The target is the regulatory protein RecX from Katanobacteria.

Target sequence: MTLEDLSARLLTKIGNYLSYRIRTKKEINDKLTQYLAKFDYSIAEKETIKAKIILDLEELKLIDDDAFAQTYVRQKNESKKPLSNRVLRLKLTKLGISTELLDKYVPKNSSEGEYEKALKVFERKLRNVHLGDDRAAKQRLYRFLAQRGFSNTVIKSVFDTFFKLK

Starting minibinder sequence: DDDDDDIEDLAELRRELMRDNPFAVSPRQRARNAPLLNVALLLIHEARGGGGGEEARREARRLLRRVRRRMYEGADDDDDD

Predicted starting complex, target first:
């Protein structure tokens, strides 16, 4: 099989991979590495093929980490259970999004926004739960918000607002 | 082989859907996107090899703009052929 034939096969596989959802540059690079693992080419040859394919995809805007980060953050923030900025940054970092793009789309100084997100999640959780004075239920709700990445300070502010006003 | 890759990719997709990933495209929308992606990428590959020329690149770009719009903007109703 020629390198041109291999490149065409890889492009077909990547097209199928992209048909399921948008992908980051890191995800495409990792998937190409997976597809190439069964072929007996040198490391240099494999890197050349990957670089060429990734360049094509970037020029066509089929991968675009800026657009990916923007879309990801927008969709998570508009969801019924928004994530804390800490968790958003962790998930995007795992996907290969650069620190520059994280700072652009997931601002560090958003304490009011974090409180509002935590309150939204808290209120939705409470629709089906009566708290009363049950300490164990309050601890479970505290852990629920902590697991979504909200800071201790934000969680306490939500609890203080809710229970002091009631 | 290619079949092994397809099996592994399917398993990966199933795990992604179980994680409640909001980016996952419905099977119906995937069926619309996959042929357009495949044709457009092959046209671009052909153009890089010197075959197909400027017309193939232009056609591939038209197909990919539609796919890109569906993927980033979620315009399901406007995607009917």
């Amino acid at each position: 099989m020629t390198l041109e034939d291999l490149s065409a096969r890889l492009l077909t596989k990547i097209g199928n991979y992209l048909s399921y959802r948008i992908r980051t540059k890191k995800e495409i690079n990792d998937k190409l590495t997976q597809y190439l693992a069964k072929f007996d080419y040198s490391i240099a040859e494999k890197e050349t093929i990957k670089a060429k394919i990734i360049l094509d995809l970037e020029e066509l805007k089929l991968i675009d980490d800026d657009a990916f980060a923007q879309t990801y953050v927008r969709q998570k923030n508009e969801s019924k259970k928004p994530l804390s900025n800490r968790v958003l940054r962790l998930k995007l970092t795992k996907l290969g999004i650069s620190t520059e793009l994280l700072d652009k789309y997931v601002p560090k100084n958003s304490s009011e926004g974090e409180y509002e997100k935590a309150l939204k999640v808290f209120e939705r959780k409470l629709r089906n739960v009566h708290l009363g004075d049950d300490r164990a239920a309050k601890q479970r709700l505290y852990r629920f918000l902590a697991q979504r990445g909200f800071s201790n300070t934000v969680i306490k502010s939500v609890f203080d607002t809710f229970f002091k006003l009631k | 082989d290619d079949d092994d890759d397809d099996i592994e990719d399917l398993a990966e997709l199933r795990r992604e859907l179980m994680r409640d990933n909001p980016f996952a495209v419905s099977p119906r929308q995937r069926a619309r996107n996959a042929p357009l992606l495949n044709v457009a990428l092959l046209l671009i590959h052909e153009a890089r090899g010197g075959g197909g020329g400027e017309e193939a690149r232009r056609e591939a770009r038209r197909l990919l703009r539609r796919v890109r719009r569906r993927m980033y903007e979620g315009a399901d109703d406007d995607d009917d052929d």

All complexes described here are computed models, and every binding outcome is a prediction rather than a measurement.

The first trial combines D5E, L17A and N21G and is predicted to boost binding over the starting design. In the binder's first helix, Glu5 gives up the aspartate's salt bridges to target Lys13 and Lys38, while loop residue Gly21 makes no lasting contact. In the second helix, Ala17 gains packing against target Tyr20, and binder Leu10 and Leu13 reach target Asn16. Smaller side chains may let this helix settle closer. The variant becomes the reference, on which further mutations are made.

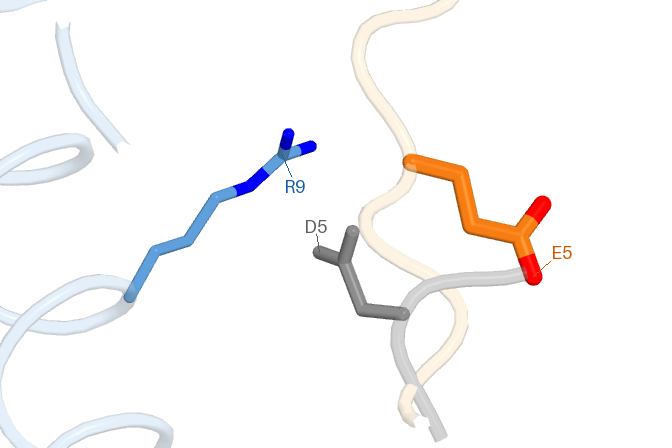
D5E near target Arg9, with the old binder overlaid on the new pose, the old side chain gray, the new one orange and target residues blue. Throughout, dashed lines are the polar contacts of just the one model drawn; the text goes by what most predictions agree on, which may be fewer bonds.

L13A, A17G and R48L are predicted to diminish binding relative to this reference. Binder Ala13 loses the leucine's packing against target Asn16, Tyr17 and Tyr20, and binder Gly17 no longer rests on that tyrosine. In the binder's third helix, uncharged Leu48 cannot replace the arginine's salt bridges to target Asp56 and Glu59. The reference stands.

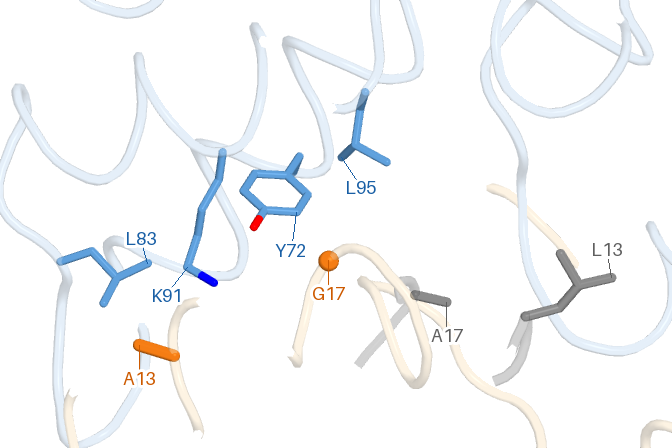
L13A and A17G, with the old binder overlaid on the new pose and target Tyr72, Leu83, Lys91 and Leu95 drawn.

Together, R48K, G50S and Y72Q are predicted to diminish binding sharply. The variant cannot be placed reliably and is discarded. In the reference, binder loop residue Gly50 has no stable partner, whereas Tyr72 of the fourth helix lies against target Ile22 and Ala67. Losing that ring is one plausible cause.

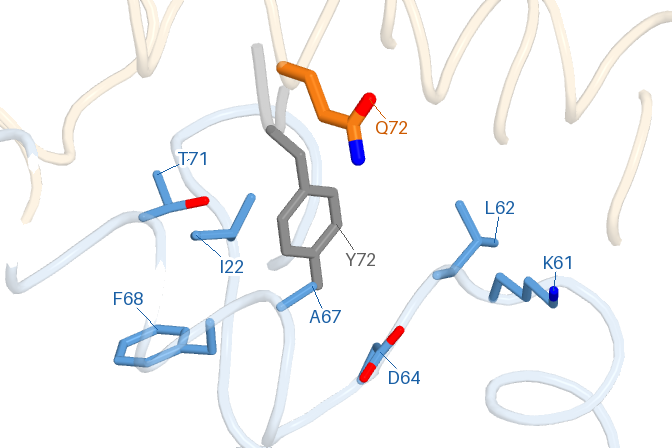
Y72Q overlaid on the reference pose, near target Ile22, Ala67 and Thr71.

The trial of E5D, E8M and R48I is predicted to diminish binding. Binder Asp5 regains its salt bridge to target Lys38, and loop position 8 remains unengaged. Binder Ile48, however, only grazes target Lys52 and Asp56. As with leucine, a hydrocarbon side chain seems poorly suited to the acidic patch that arginine engages. None of these mutations is kept.

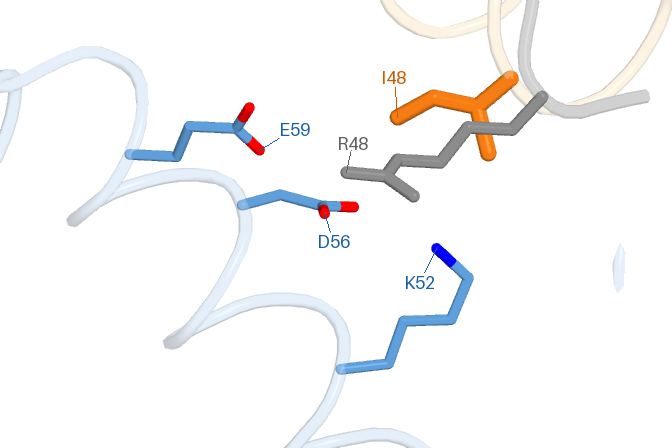
R48I beside target Lys52, Asp56 and Glu59.

Pairing E5D with Y72R is predicted to diminish binding greatly, leaving no dependable model of the complex. Since the starting binder accommodates Asp5, suspicion falls on Arg72, which offers a flexible, charged chain to the target's nonpolar Ile22 and Ala67. The reference is retained.

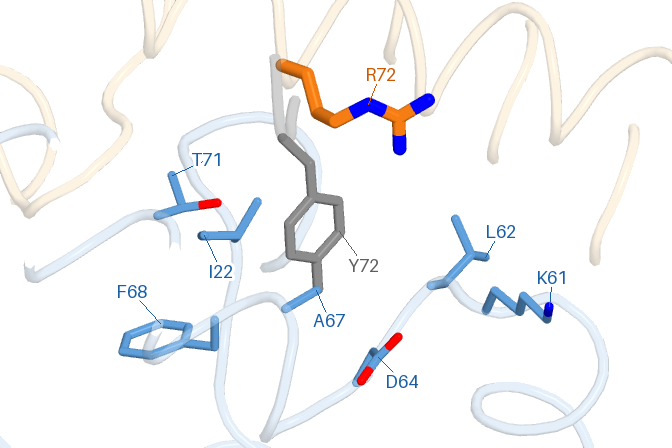
Y72R overlaid on the reference pose, near target Ile22, Asp64 and Ala67.

A17W with Y72F is also predicted to diminish binding steeply, and is set aside. With the binding mode uncertain, contacts cannot explain the result. Binder Trp17 may be too bulky beside target Tyr20, or binder position 72 may need its hydroxyl as well as its ring.

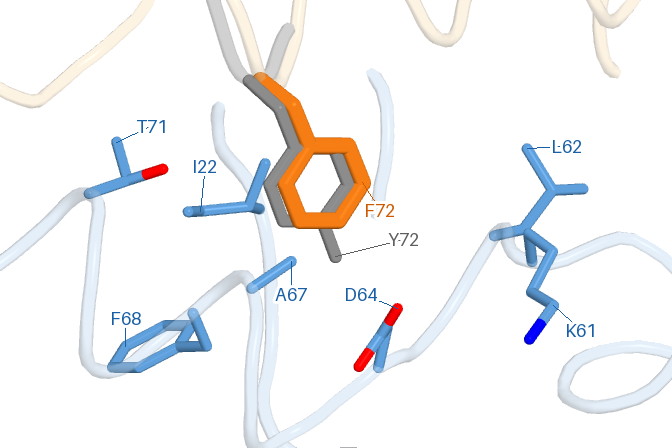
Y72F among target Ile22, Asp64, Ala67 and Thr71.

R48K and Y72Q, now without G50S, are predicted to diminish binding severely, again with no trustworthy placement. The earlier loss therefore does not require the serine, although the effects of shortening the basic side chain and removing the ring remain entangled. The reference is unchanged.

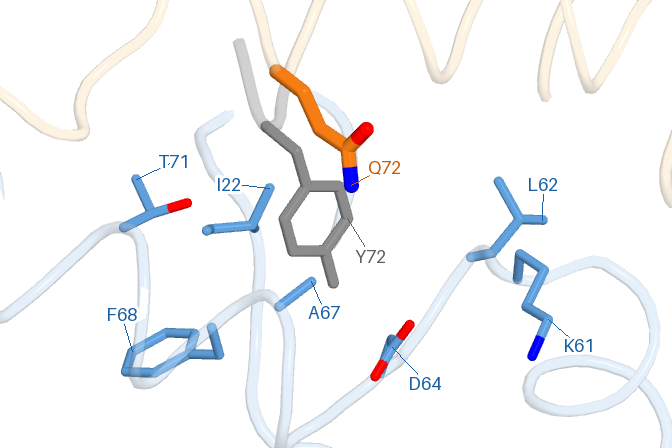
Y72Q with target Ile22, Ala67, Phe68 and Thr71.

Combining V25E, L37D and L41V is predicted to diminish binding drastically, and the variant, lacking a credible pose, is dropped. In the reference, binder loop residue Val25 packs against target Tyr20 and pairs with its backbone. On the binder's third helix, Leu37 covers target Leu18, Ser19 and Leu62, and Leu41 meets target Leu11. Added charges and shorter side chains probably suit this largely nonpolar surface poorly.

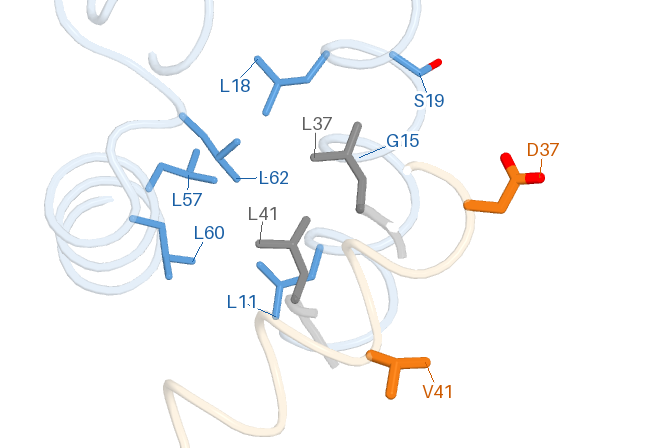
L37D and L41V overlaid on the reference pose, near target Leu11, Leu18 and Leu62.

E16D with M71W is predicted to boost binding. In the binder's fourth helix, Met71 touches only target Ile22, whereas Trp71 also spans target Leu18, Arg21 and Leu62. In the second helix, Asp16 preserves salt bridges to target Arg21 and Arg23 while shedding the glutamate's close approach to target Glu27. Fuller packing and reduced repulsion could both contribute, and both mutations enter the reference.

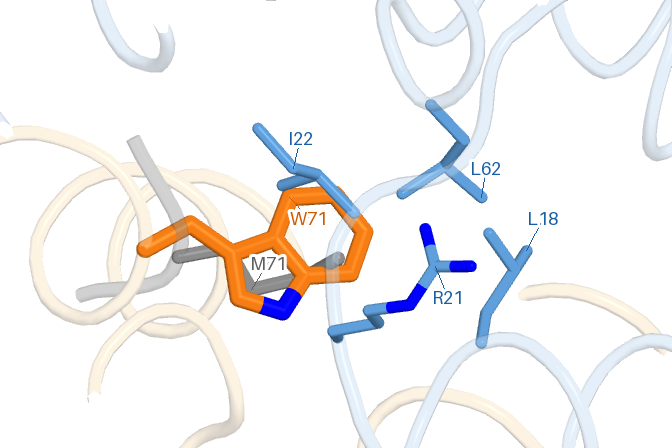
M71W with target Leu18, Arg21, Ile22 and Leu62.

Against this reference, E5D, R14K and L37V are predicted to diminish binding substantially. Binder position 5 keeps its salt bridge to target Lys38, and second-helix Lys14 rests against target Tyr20. Binder Val37, though, retains only target Gly15, losing Leu18, Ser19 and Leu62. This suggests that the site needs leucine's reach as well as its hydrophobicity. The variant is not adopted.

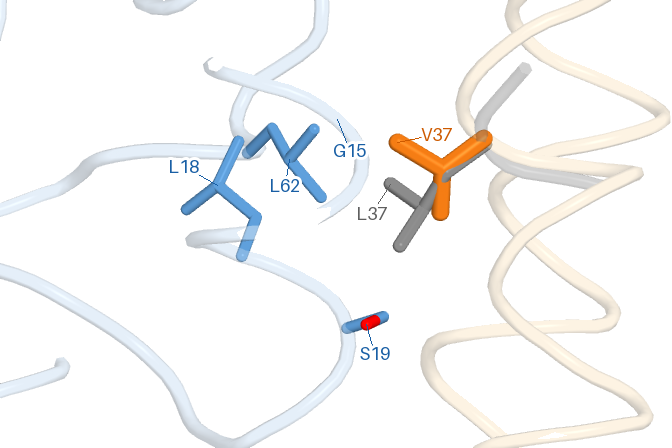
L37V with target Gly15, Leu18, Ser19 and Leu62.

The pair D20T and L41R is predicted to diminish binding markedly. In the binder's loop, Thr20 exchanges a salt bridge with target Arg21 for a hydrogen bond. Binder Arg41 still meets target Leu11 and adds a hydrogen bond to target Thr12, but nearby binder His45 loses its hold on target Glu4 and Ser7. A charge among the target's leucines may cost more than the new bond returns. The reference holds.

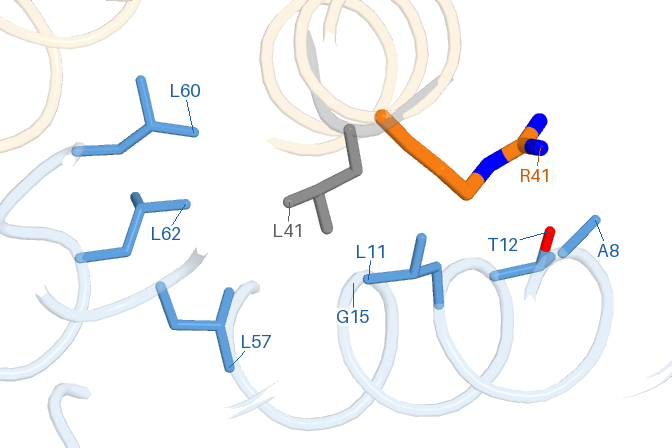
L41R with target Leu11, Thr12, Leu57 and Leu60.

D20N, A24P and A75I, all in loops, are predicted to boost binding. Binder Pro24 packs against target Tyr20, which alanine only brushes, and may stiffen the loop. Binder Asn20 forfeits the salt bridge to target Arg21, and binder Ile75 finds no lasting partner. Elsewhere, binder Arg14, Ala17 and Pro22 gain contacts with target Tyr20, Arg21 and Ile22, respectively, suggesting a better seated loop and helix. This variant becomes the reference.

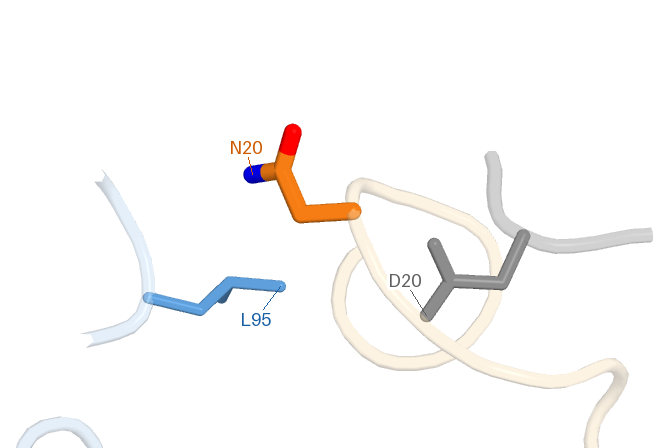
D20N near target Leu95, with the old binder overlaid on the new pose.

R19K, R32E and L41F are predicted to leave binding essentially unchanged. Binder loop residue Lys19 preserves a backbone hydrogen bond to target Arg21, and third-helix position 32 stays out of contact. Binder Phe41 reaches beyond target Leu11 to Gly15, Leu57, Leu60 and Leu62, but binder Ile44 and His45 lose some packing, perhaps cancelling the gain. The mutations are not carried forward.

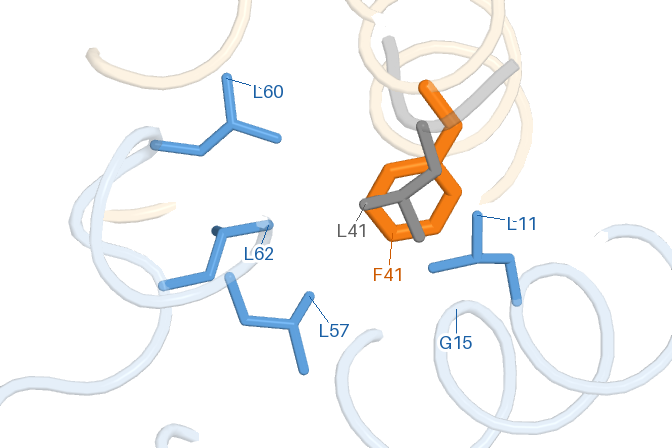
L41F with target Leu11, Gly15, Leu57, Leu60 and Leu62.

Introducing D6E, R14H and A34Y is predicted to diminish binding considerably. In the binder's first helix, Glu6 loses the salt bridge to target Lys13, while binder His14 scarcely reaches target Tyr20. Third-helix Tyr34 gains packing against target Gly15, Asn16 and Ser19, yet binder Leu13 and Asn33 lose theirs on the same patch, so the ring may crowd them out. The reference remains.

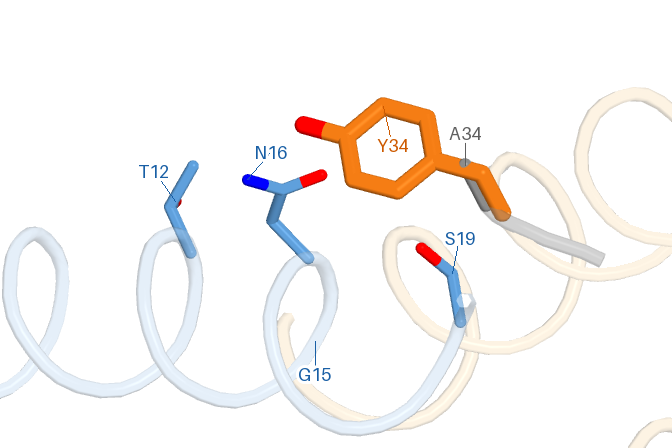
A34Y with target Thr12, Gly15, Asn16 and Ser19.

The reversions D16E, A17L and P24A are predicted to diminish binding sharply, and no reliable complex emerges. They alter the binder's salt bridge partner for target Arg23 and two residues lying against target Tyr20. All three restored residues occur in the starting binder, so their cost probably depends on the surrounding sequence. The reference is kept.

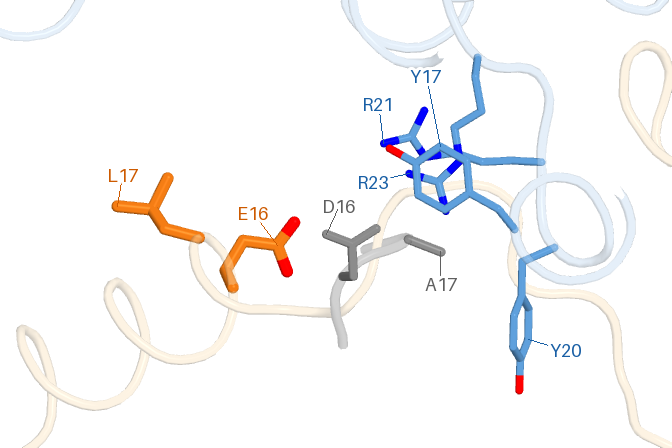
D16E and A17L overlaid on the reference pose, near target Tyr17, Tyr20, Arg21 and Arg23.

N20Y, R48N and W71F are predicted to diminish binding greatly, and the variant, whose placement is uncertain, is rejected. Binder Asn48 cannot form the arginine's salt bridges, and binder Phe71 lacks the ring nitrogen through which tryptophan hydrogen bonds to the backbone of target Leu18. Either loss could matter, as could added bulk at binder position 20.

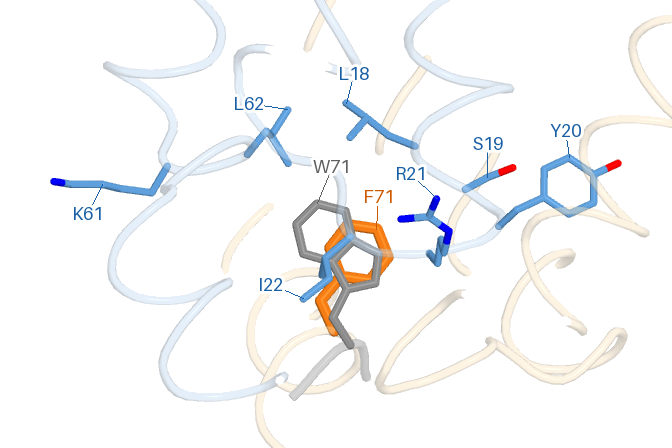
W71F with target Leu18, Arg21, Ile22 and Leu62.

The best design comes from the twelfth trial and carries D5E, E16D, L17A, D20N, N21G, A24P, M71W and A75I. Together these are predicted to boost binding greatly over the start, with a confidently modelled interface.

Final sequence: DDDDEDIEDLAELRRDAMRNGPFPVSPRQRARNAPLLNVALLLIHEARGGGGGEEARREARRLLRRVRRRWYEGIDDDDDD

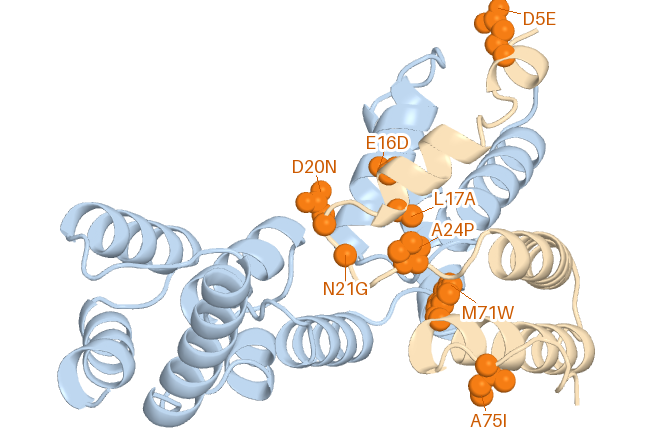
The final complex, with the target pale blue, the binder pale orange and side chains that differ from the start as orange spheres.

The predictions favor a binder that covers the target's nonpolar surface around Leu11, Leu18, Ile22 and Leu62, although every trial changes several residues and individual preferences remain inferences. On the binder, this means leucine at 37, leucine or phenylalanine at 41, tryptophan at 71 and tyrosine at 72. Binder Leu13, Ala17, Pro24 and Val25 supply close packing around target Tyr20. Complementary charges flank this core, with binder Arg48 facing target Asp56 and Glu59, binder Asp16 facing target Arg23, and binder Asp6 facing target Lys13. The predictions disfavor charge at binder positions 37 and 41, shorter side chains at 13 and 37, bulk at 17 and 34, and each tested replacement of binder Arg48 or Tyr72.